# Designing a nanobody against a STAS domain

A surface that mixes greasy side chains with polar ones poses a chemical problem: a binder has to cover the hydrocarbon without stranding polar groups away from water. The site on this STAS domain-containing protein from Nonomuraea is such a surface, with leucines, valine and isoleucine set among serines, threonines and charged residues, mostly on helices.

All structures here are predictions, and every verdict on binding is computed from them rather than measured.

Target sequence: MLRVTVRRDRSAVVVALKGELDLHTQPLAEDAFAQVLTETAPHPSGVIADLSELTFCDSTGLSALISARHRLAADGRPLVLAGVHDRVTQVLSLTGLDRVFGCYATVAEAASALDQDG

Starting nanobody: DVQLVESGGGLVQPGGSLRLSCAYSGSTSSIKIIDWYRQAPGKERELVAGIINYAGSSADSTNYADSVKGRFTISRDSAKNTVYLQMNSLKPEDTAVYYCNALVLRGDPASIYWGQGTQVTVSS

Computed backbone of the complex, before any changes:
Amino acid sequence: MLRVTVRRDRSAVVVALKGELDLHTQPLAEDAFAQVLTETAPHPSGVIADLSELTFCDSTGLSALISARHRLAADGRPLVLAGVHDRVTQVLSLTGLDRVFGCYATVAEAASALDQDG
Amino acid sequence: DVQLVESGGGLVQPGGSLRLSCAYSGSTSSIKIIDWYRQAPGKERELVAGIINYAGSSADSTNYADSVKGRFTISRDSAKNTVYLQMNSLKPEDTAVYYCNALVLRGDPASIYWGQGTQVTVSS
């Protein structure tokens, strides 16, 4: 089960993923990131994937995050990760994906980083 | 492209053992993760075990679903481009089609590739 919420935090858009991001639930996450791309407001500083309540993520879940990053970057919007913990931190480090994503301990830190960059 | 072929499935009695193979080919240096999934009749496909594929280490990072911990072991033979799933102490609820899949990062975006699956049946 995955619950996805989208909210604004200052100039960034936060996509919160709660539960399990896997083969069955990845379409919910992809839909949420696609909705951010169709938003007409001209200037979010970036998008934050809040993973603090993510309890599980497999290879298909990681693929969905990477695809979202690619599409957002084509629209000029960075995608960063917040609330990365334990197992997800290990997977990102060992695969080298921590060099692909900006990773932050909290949403507040991620939002501050995006404001400084512009 | 990456291609995955599973083999080693079959019929086994409860308590028995079986070893599945996932042979991978193509752009194999770009494979970052290989996972085993299974799909039992009438159920959704679920993760069984995964292994991170990276160069320069003799130790692999592995992970398992709670339902198989202590019974299943995932391992890699990179010289043969094969990932194995050793399944011990098999139970009827392990009956499923087993699929391997690969997360491939050759730039941006990543790709997921699936094998065709191999049937495992645990029955007396």

Numbering runs sequentially along each chain and follows no antibody scheme. Every substitution is in the binder, and each trial is compared with the template, the best design so far.

## Trial 1: I33->T

In CDR1, I33 rests against the target's T95. Does I33->T improve predicted binding, or is it a liability?

It's a liability. The variant cannot be placed reliably on the target. Threonine keeps the branched shape but is smaller and more polar, so it may fit this spot less well.

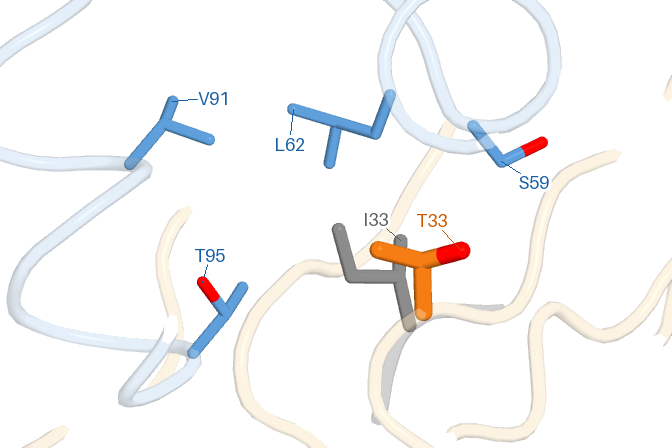
I33->T near the target's S59, L62, V91 and T95, with the old side chain gray, the new one orange and the target's residues blue. Throughout, dashed lines are the polar contacts of just the one model drawn; the text counts only contacts that most of the models share.

## Trial 2: L103->Y/D108->Q

In CDR3, L103 touches the target's L62 and S63, while D108 forms a salt bridge with its R69 and leans on its H70. Suppose someone swapped in L103->Y/D108->Q. Would that be an upgrade for predicted binding?

No, a large downgrade, with no dependable model of the complex. Tyrosine may crowd the helix and glutamine gives up the charge, but their effects cannot be separated.

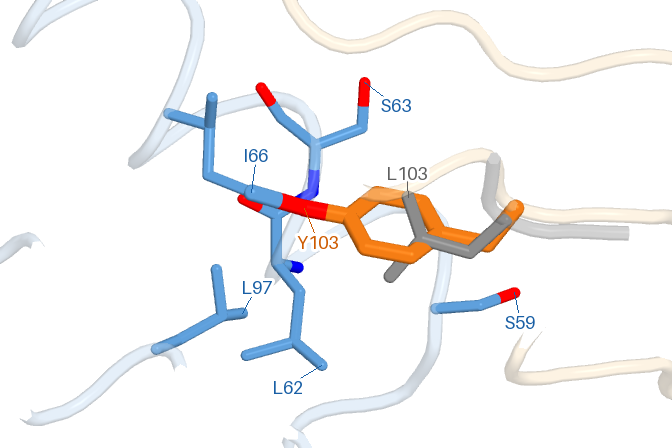
L103->Y beside the target's S59, L62, S63, I66 and L97.

## Trial 3: K32->F/Y54->G

K32 in CDR1 grazes the target's T95, and Y54 in CDR2 has no consistent partner. Is predicted binding lost with K32->F/Y54->G?

Yes, it declines, and the binder's placement becomes uncertain. Such sparse starting contacts do not explain why.

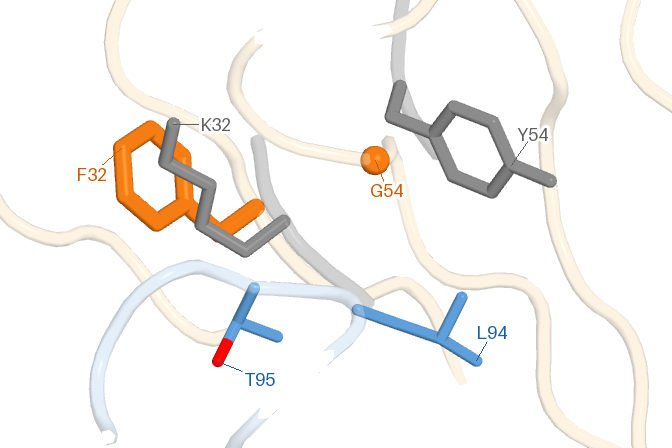
K32->F/Y54->G near the target's L94 and T95.

## Trial 4: I52->G/Y54->L/L103->T

I52 in CDR2 covers the target's V91, L94 and T95. Y54 has no regular contact, and L103 meets the target's L62 and S63. Does I52->G/Y54->L/L103->T help modelled binding, or hurt it?

It hurts, and no trustworthy arrangement emerges. Stripping hydrocarbon from positions 52 and 103 plausibly uncovers greasy target surface, though no single substitution can be blamed.

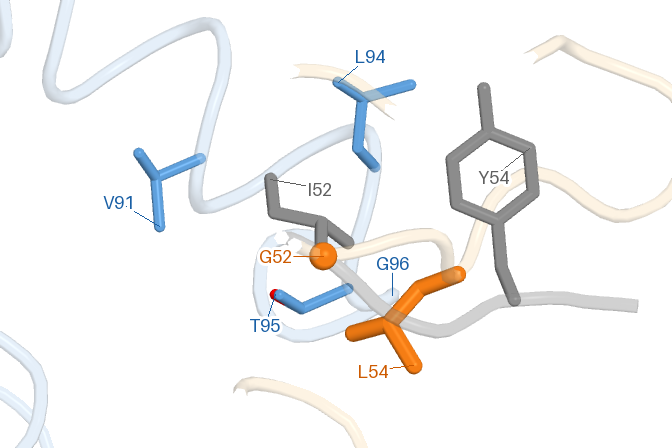
Y54->L/I52->G, with the variant laid onto the earlier design's pose, near the target's V91, L94, T95 and G96.

## Trial 5: I112->H

I112 in CDR3 lies over the target's S59, T60 and S63. Would swapping in I112->H be an upgrade for predicted binding?

Yes, an upgrade, and this becomes the template. Histidine covers the same residues and adds hydrogen bonds to the S59 backbone and to S63. A polar ring probably suits this hydroxyl-rich patch better than pure hydrocarbon does. Elsewhere, the binder's K32, E44 and D60 gain hydrogen bonds to the target, while its N101 loses one.

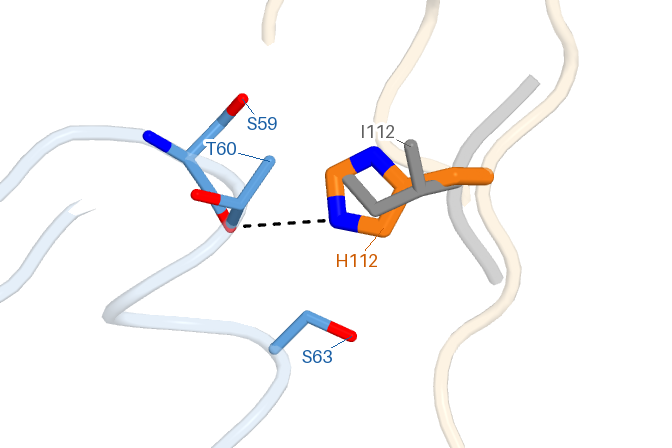
I112->H beside the target's S59, T60 and S63.

## Trial 6: N101->A/P109->L

In CDR3, N101 now only brushes the target's S59, and P109 sits against its H70. Is predicted binding lost with N101->A/P109->L?

No, it's gained, and both substitutions enter the template. A101 has no lasting contact, L109 still meets H70, and the binder's H112 shifts its hydrogen bond from the backbone of target S59 to the side chain. Removing an underused polar group or reshaping the loop could account for the gain.

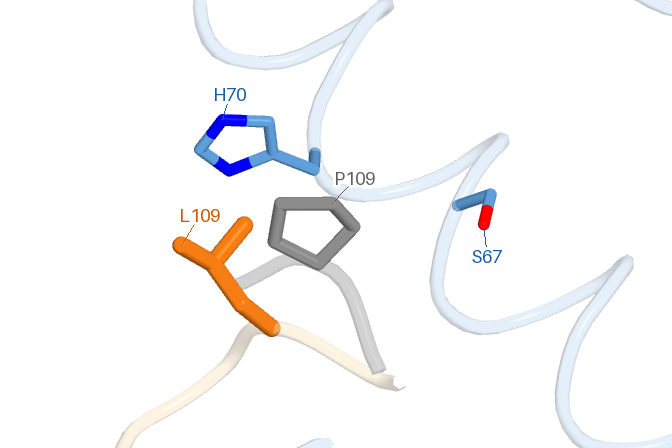
P109->L near the target's S67 and H70.

## Trial 7: L105->I

L105 in CDR3 touches the target's I66. Does L105->I improve predicted binding, or is it a liability?

Neither; it's about neutral, so the template stays. Isoleucine keeps I66 and also reaches the target's L97. Either isomer appears to suit this greasy patch.

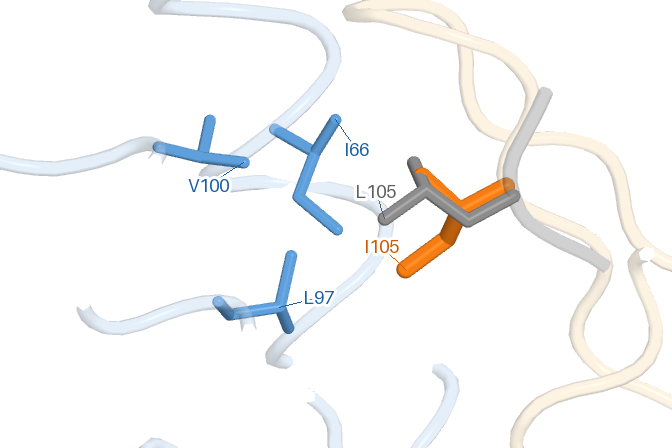
L105->I near the target's I66, L97 and V100.

## Trial 8: D35->W

D35, at the end of CDR1, hydrogen-bonds to the target's S59. Suppose someone swapped in D35->W. Would the computed binding be an upgrade?

No, a steep downgrade, with no convincing placement on the target. Tryptophan removes the carboxylate that accepts the bond and is probably too bulky for the space.

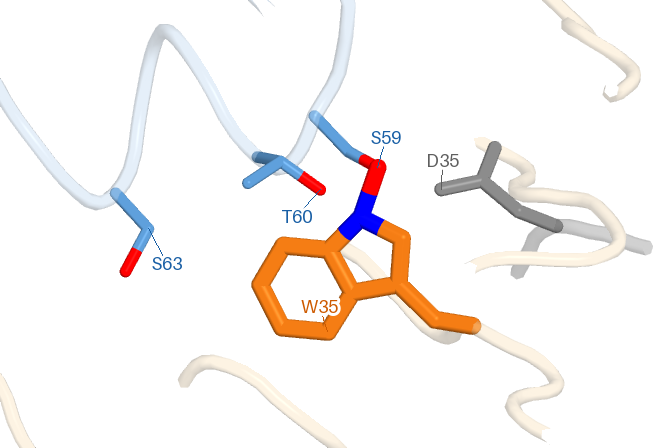
D35->W beside the target's S59, T60 and S63.

## Trial 9: S58->R/D108->N/L109->F

The binder's S58, in CDR2, has no stable contact. D108 pairs with the target's R69, and L109 touches its H70. Is modelled binding lost with S58->R/D108->N/L109->F?

Yes, it declines. R58 finds no partner and F109 keeps H70, but N108 merely skims the target's I66 and R69. The missing salt bridge is a plausible cause, although it is not tested alone.

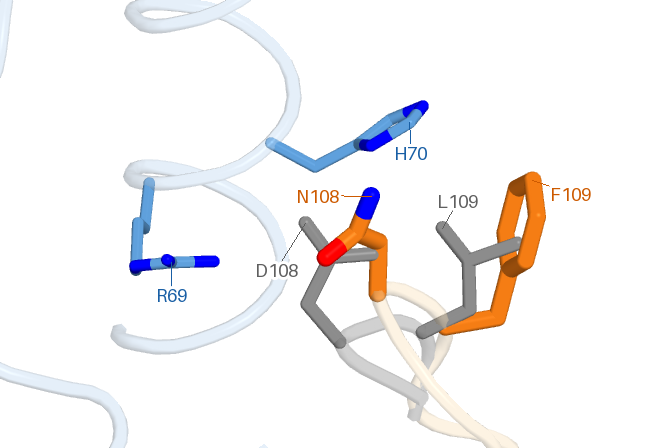
D108->N/L109->F beside the target's R69 and H70.

## Trial 10: I52->V/L105->I/A110->P

I52 covers the target's V91, L94 and T95. In CDR3, L105 meets the target's I66, and A110 its S63 and I66. Does I52->V/L105->I/A110->P help predicted binding, or hinder it?

It helps, and all three join the template. V52 keeps V91 and L94 but releases T95, I105 adds L97, and P110 extends to the target's S67. Since L105->I was neutral alone, the gain probably involves the other two. Proline may steady the loop against the helix.

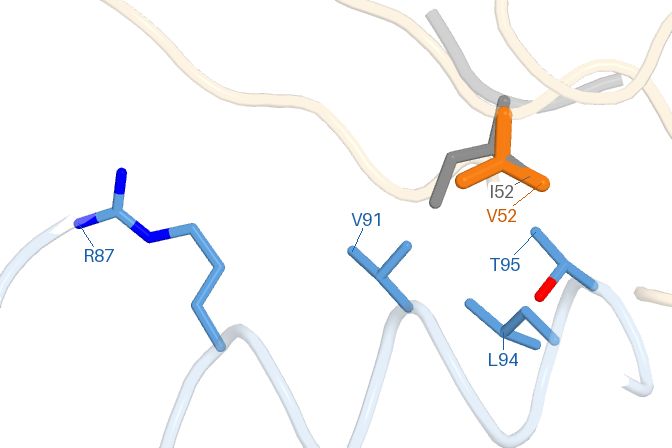
I52->V near the target's R87, V91, L94 and T95.

## Trial 11: S58->G

The binder's S58 still makes no steady contact. Would swapping in S58->G be an upgrade for expected binding?

No, more of a wash, and the template is unchanged. Glycine has no partner either, which fits a position outside the interface.

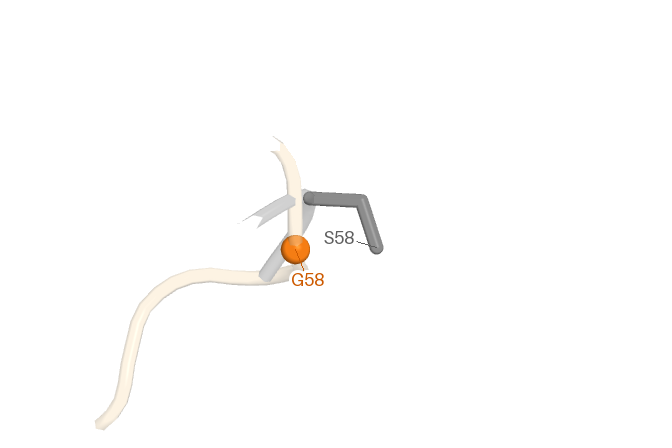
S58->G, with no target residue close enough to be drawn.

## Trial 12: S58->G/P110->A/H112->N

The binder's S58 is unengaged, and P110 spans the target's S63, I66 and S67. H112 hydrogen-bonds to the target's S59 and covers S59 and T60. Is predicted binding lost with S58->G/P110->A/H112->N?

Yes, it falls. G58 stays unengaged, A110 loses S67, and N112 bonds to S63 but gives up S59 and T60. With S58->G neutral alone, the cost likely lies in CDR3, where both replacements cover less surface.

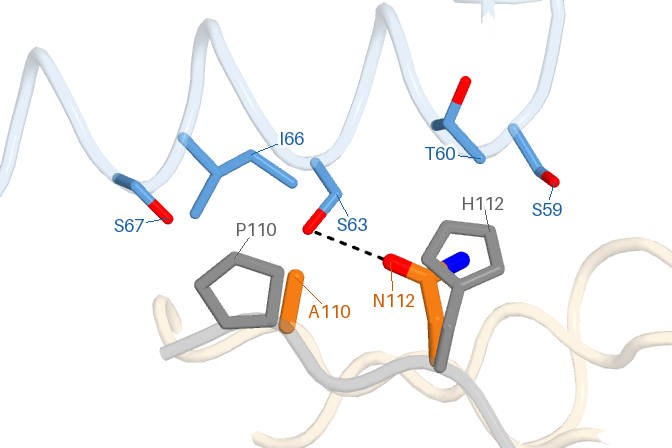
P110->A/H112->N beside the target's S59, T60, S63, I66 and S67.

## Trial 13: P110->V

P110 lies along the target's S63, I66 and S67. Does P110->V improve modelled binding, or is it a liability?

It's a serious liability. Valine keeps S63 and I66 but misses S67, and the neighboring D108 and L109 both lose the target's H70. This suggests that proline shapes the loop in a way that a branched side chain of similar size cannot.

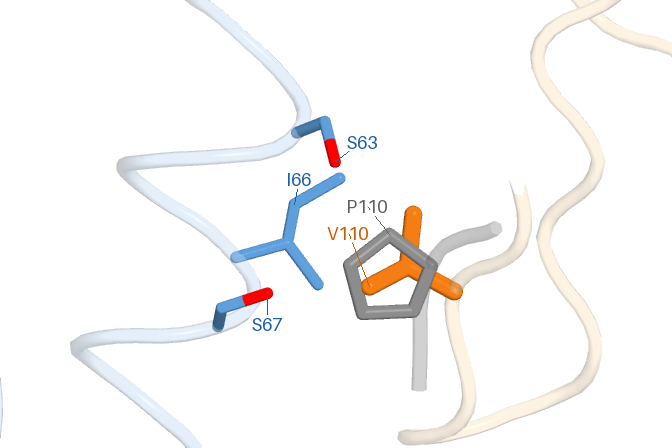
P110->V beside the target's S63, I66 and S67.

## Trial 14: S57->E/P110->S/H112->F

S57 in CDR2 has no regular partner. P110 touches the target's S63, I66 and S67, while H112 covers its S59 and T60 and bonds to S59. Suppose someone swapped in S57->E/P110->S/H112->F. Would that be a predicted upgrade?

No, a downgrade. E57 remains unengaged, and S110 bonds to S63 and keeps I66 but loses S67. F112 covers S59 and T60 without a hydrogen bond. A looser loop and the missing bond may both contribute.

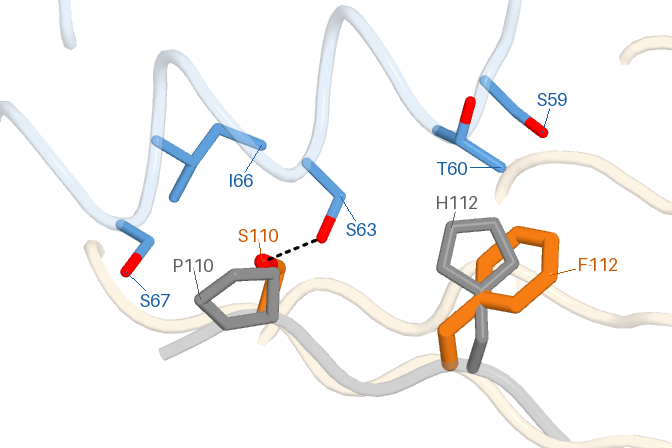
H112->F/P110->S beside the target's S59, T60, S63, I66 and S67.

## Trial 15: I33->L

In the current template, I33 touches the target's S59. Is predicted binding lost with I33->L?

Yes, it drops sharply. Yet leucine keeps S59 and reaches the target's L62 and V91, and the binder's D35 gains a bond to the S59 backbone. The contacts do not explain the loss. Together with I33->T, it hints that isoleucine's particular shape matters.

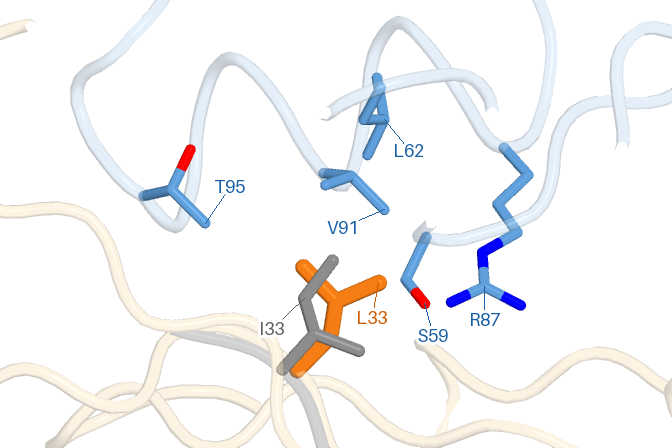
I33->L near the target's S59, L62, R87, V91 and T95.

## Trial 16: D35->L/D108->N

D35 hydrogen-bonds to the target's S59, and D108 now bonds to and leans on its H70. Does D35->L/D108->N improve computed binding, or is it a liability?

It's a major liability. The nanobody docks differently, with L35 against the target's T95 and N108 bonded to its H85. The two aspartates may help set the original orientation, though their shares cannot be separated here.

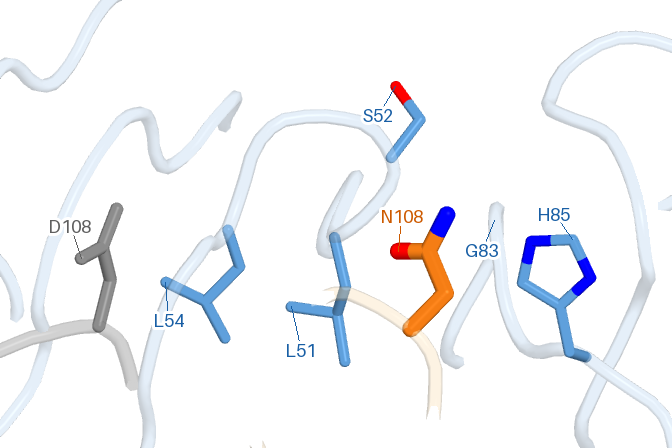
D108->N, with the old binder laid onto the new pose, near the target's L51, S52, L54, G83 and H85.

## What this target wants from a binder

The best design comes from trial 10 and carries I52->V/N101->A/L105->I/P109->L/A110->P/I112->H. It is predicted to bind far better than the start, with moderate confidence in the modelled interface.

Final nanobody: DVQLVESGGGLVQPGGSLRLSCAYSGSTSSIKIIDWYRQAPGKERELVAGIVNYAGSSADSTNYADSVKGRFTISRDSAKNTVYLQMNSLKPEDTAVYYCAALVIRGDLPSHYWGQGTQVTVSS

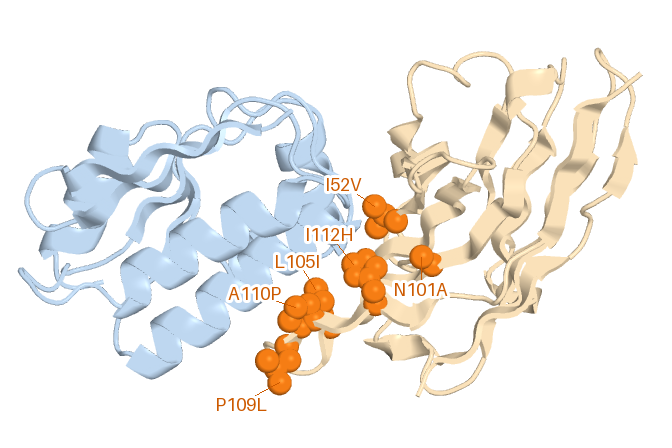
The whole final complex, with the target pale blue, the binder pale orange and side chains that differ from the start shown as orange spheres.

Around the target's S59 and T60, the predictions favor hydrogen-bonding partners: aspartate at binder position 35 and histidine at 112, with I33 and L103 nestled alongside. On the greasy patches they favor aliphatic side chains, with V52 against the target's V91 and L94, and isoleucine or leucine at 105 against its I66.

Along the target helix from S63 to H70, the favored CDR3 has proline at 110, leucine at 109 and aspartate at 108, although 108 and 109 are only ever changed alongside other positions. The framework's Y37, E44, R45 and L47, never varied, hold the target's loop residues L23, H24, F56 and D58.

The predictions argue against bulky hydrophobic residues at binder position 35, valine at 110, and even the modest changes to threonine or leucine at 33. They also give no reason to chase extra contacts for their own sake, since a side chain can touch more of this target and still fare worse.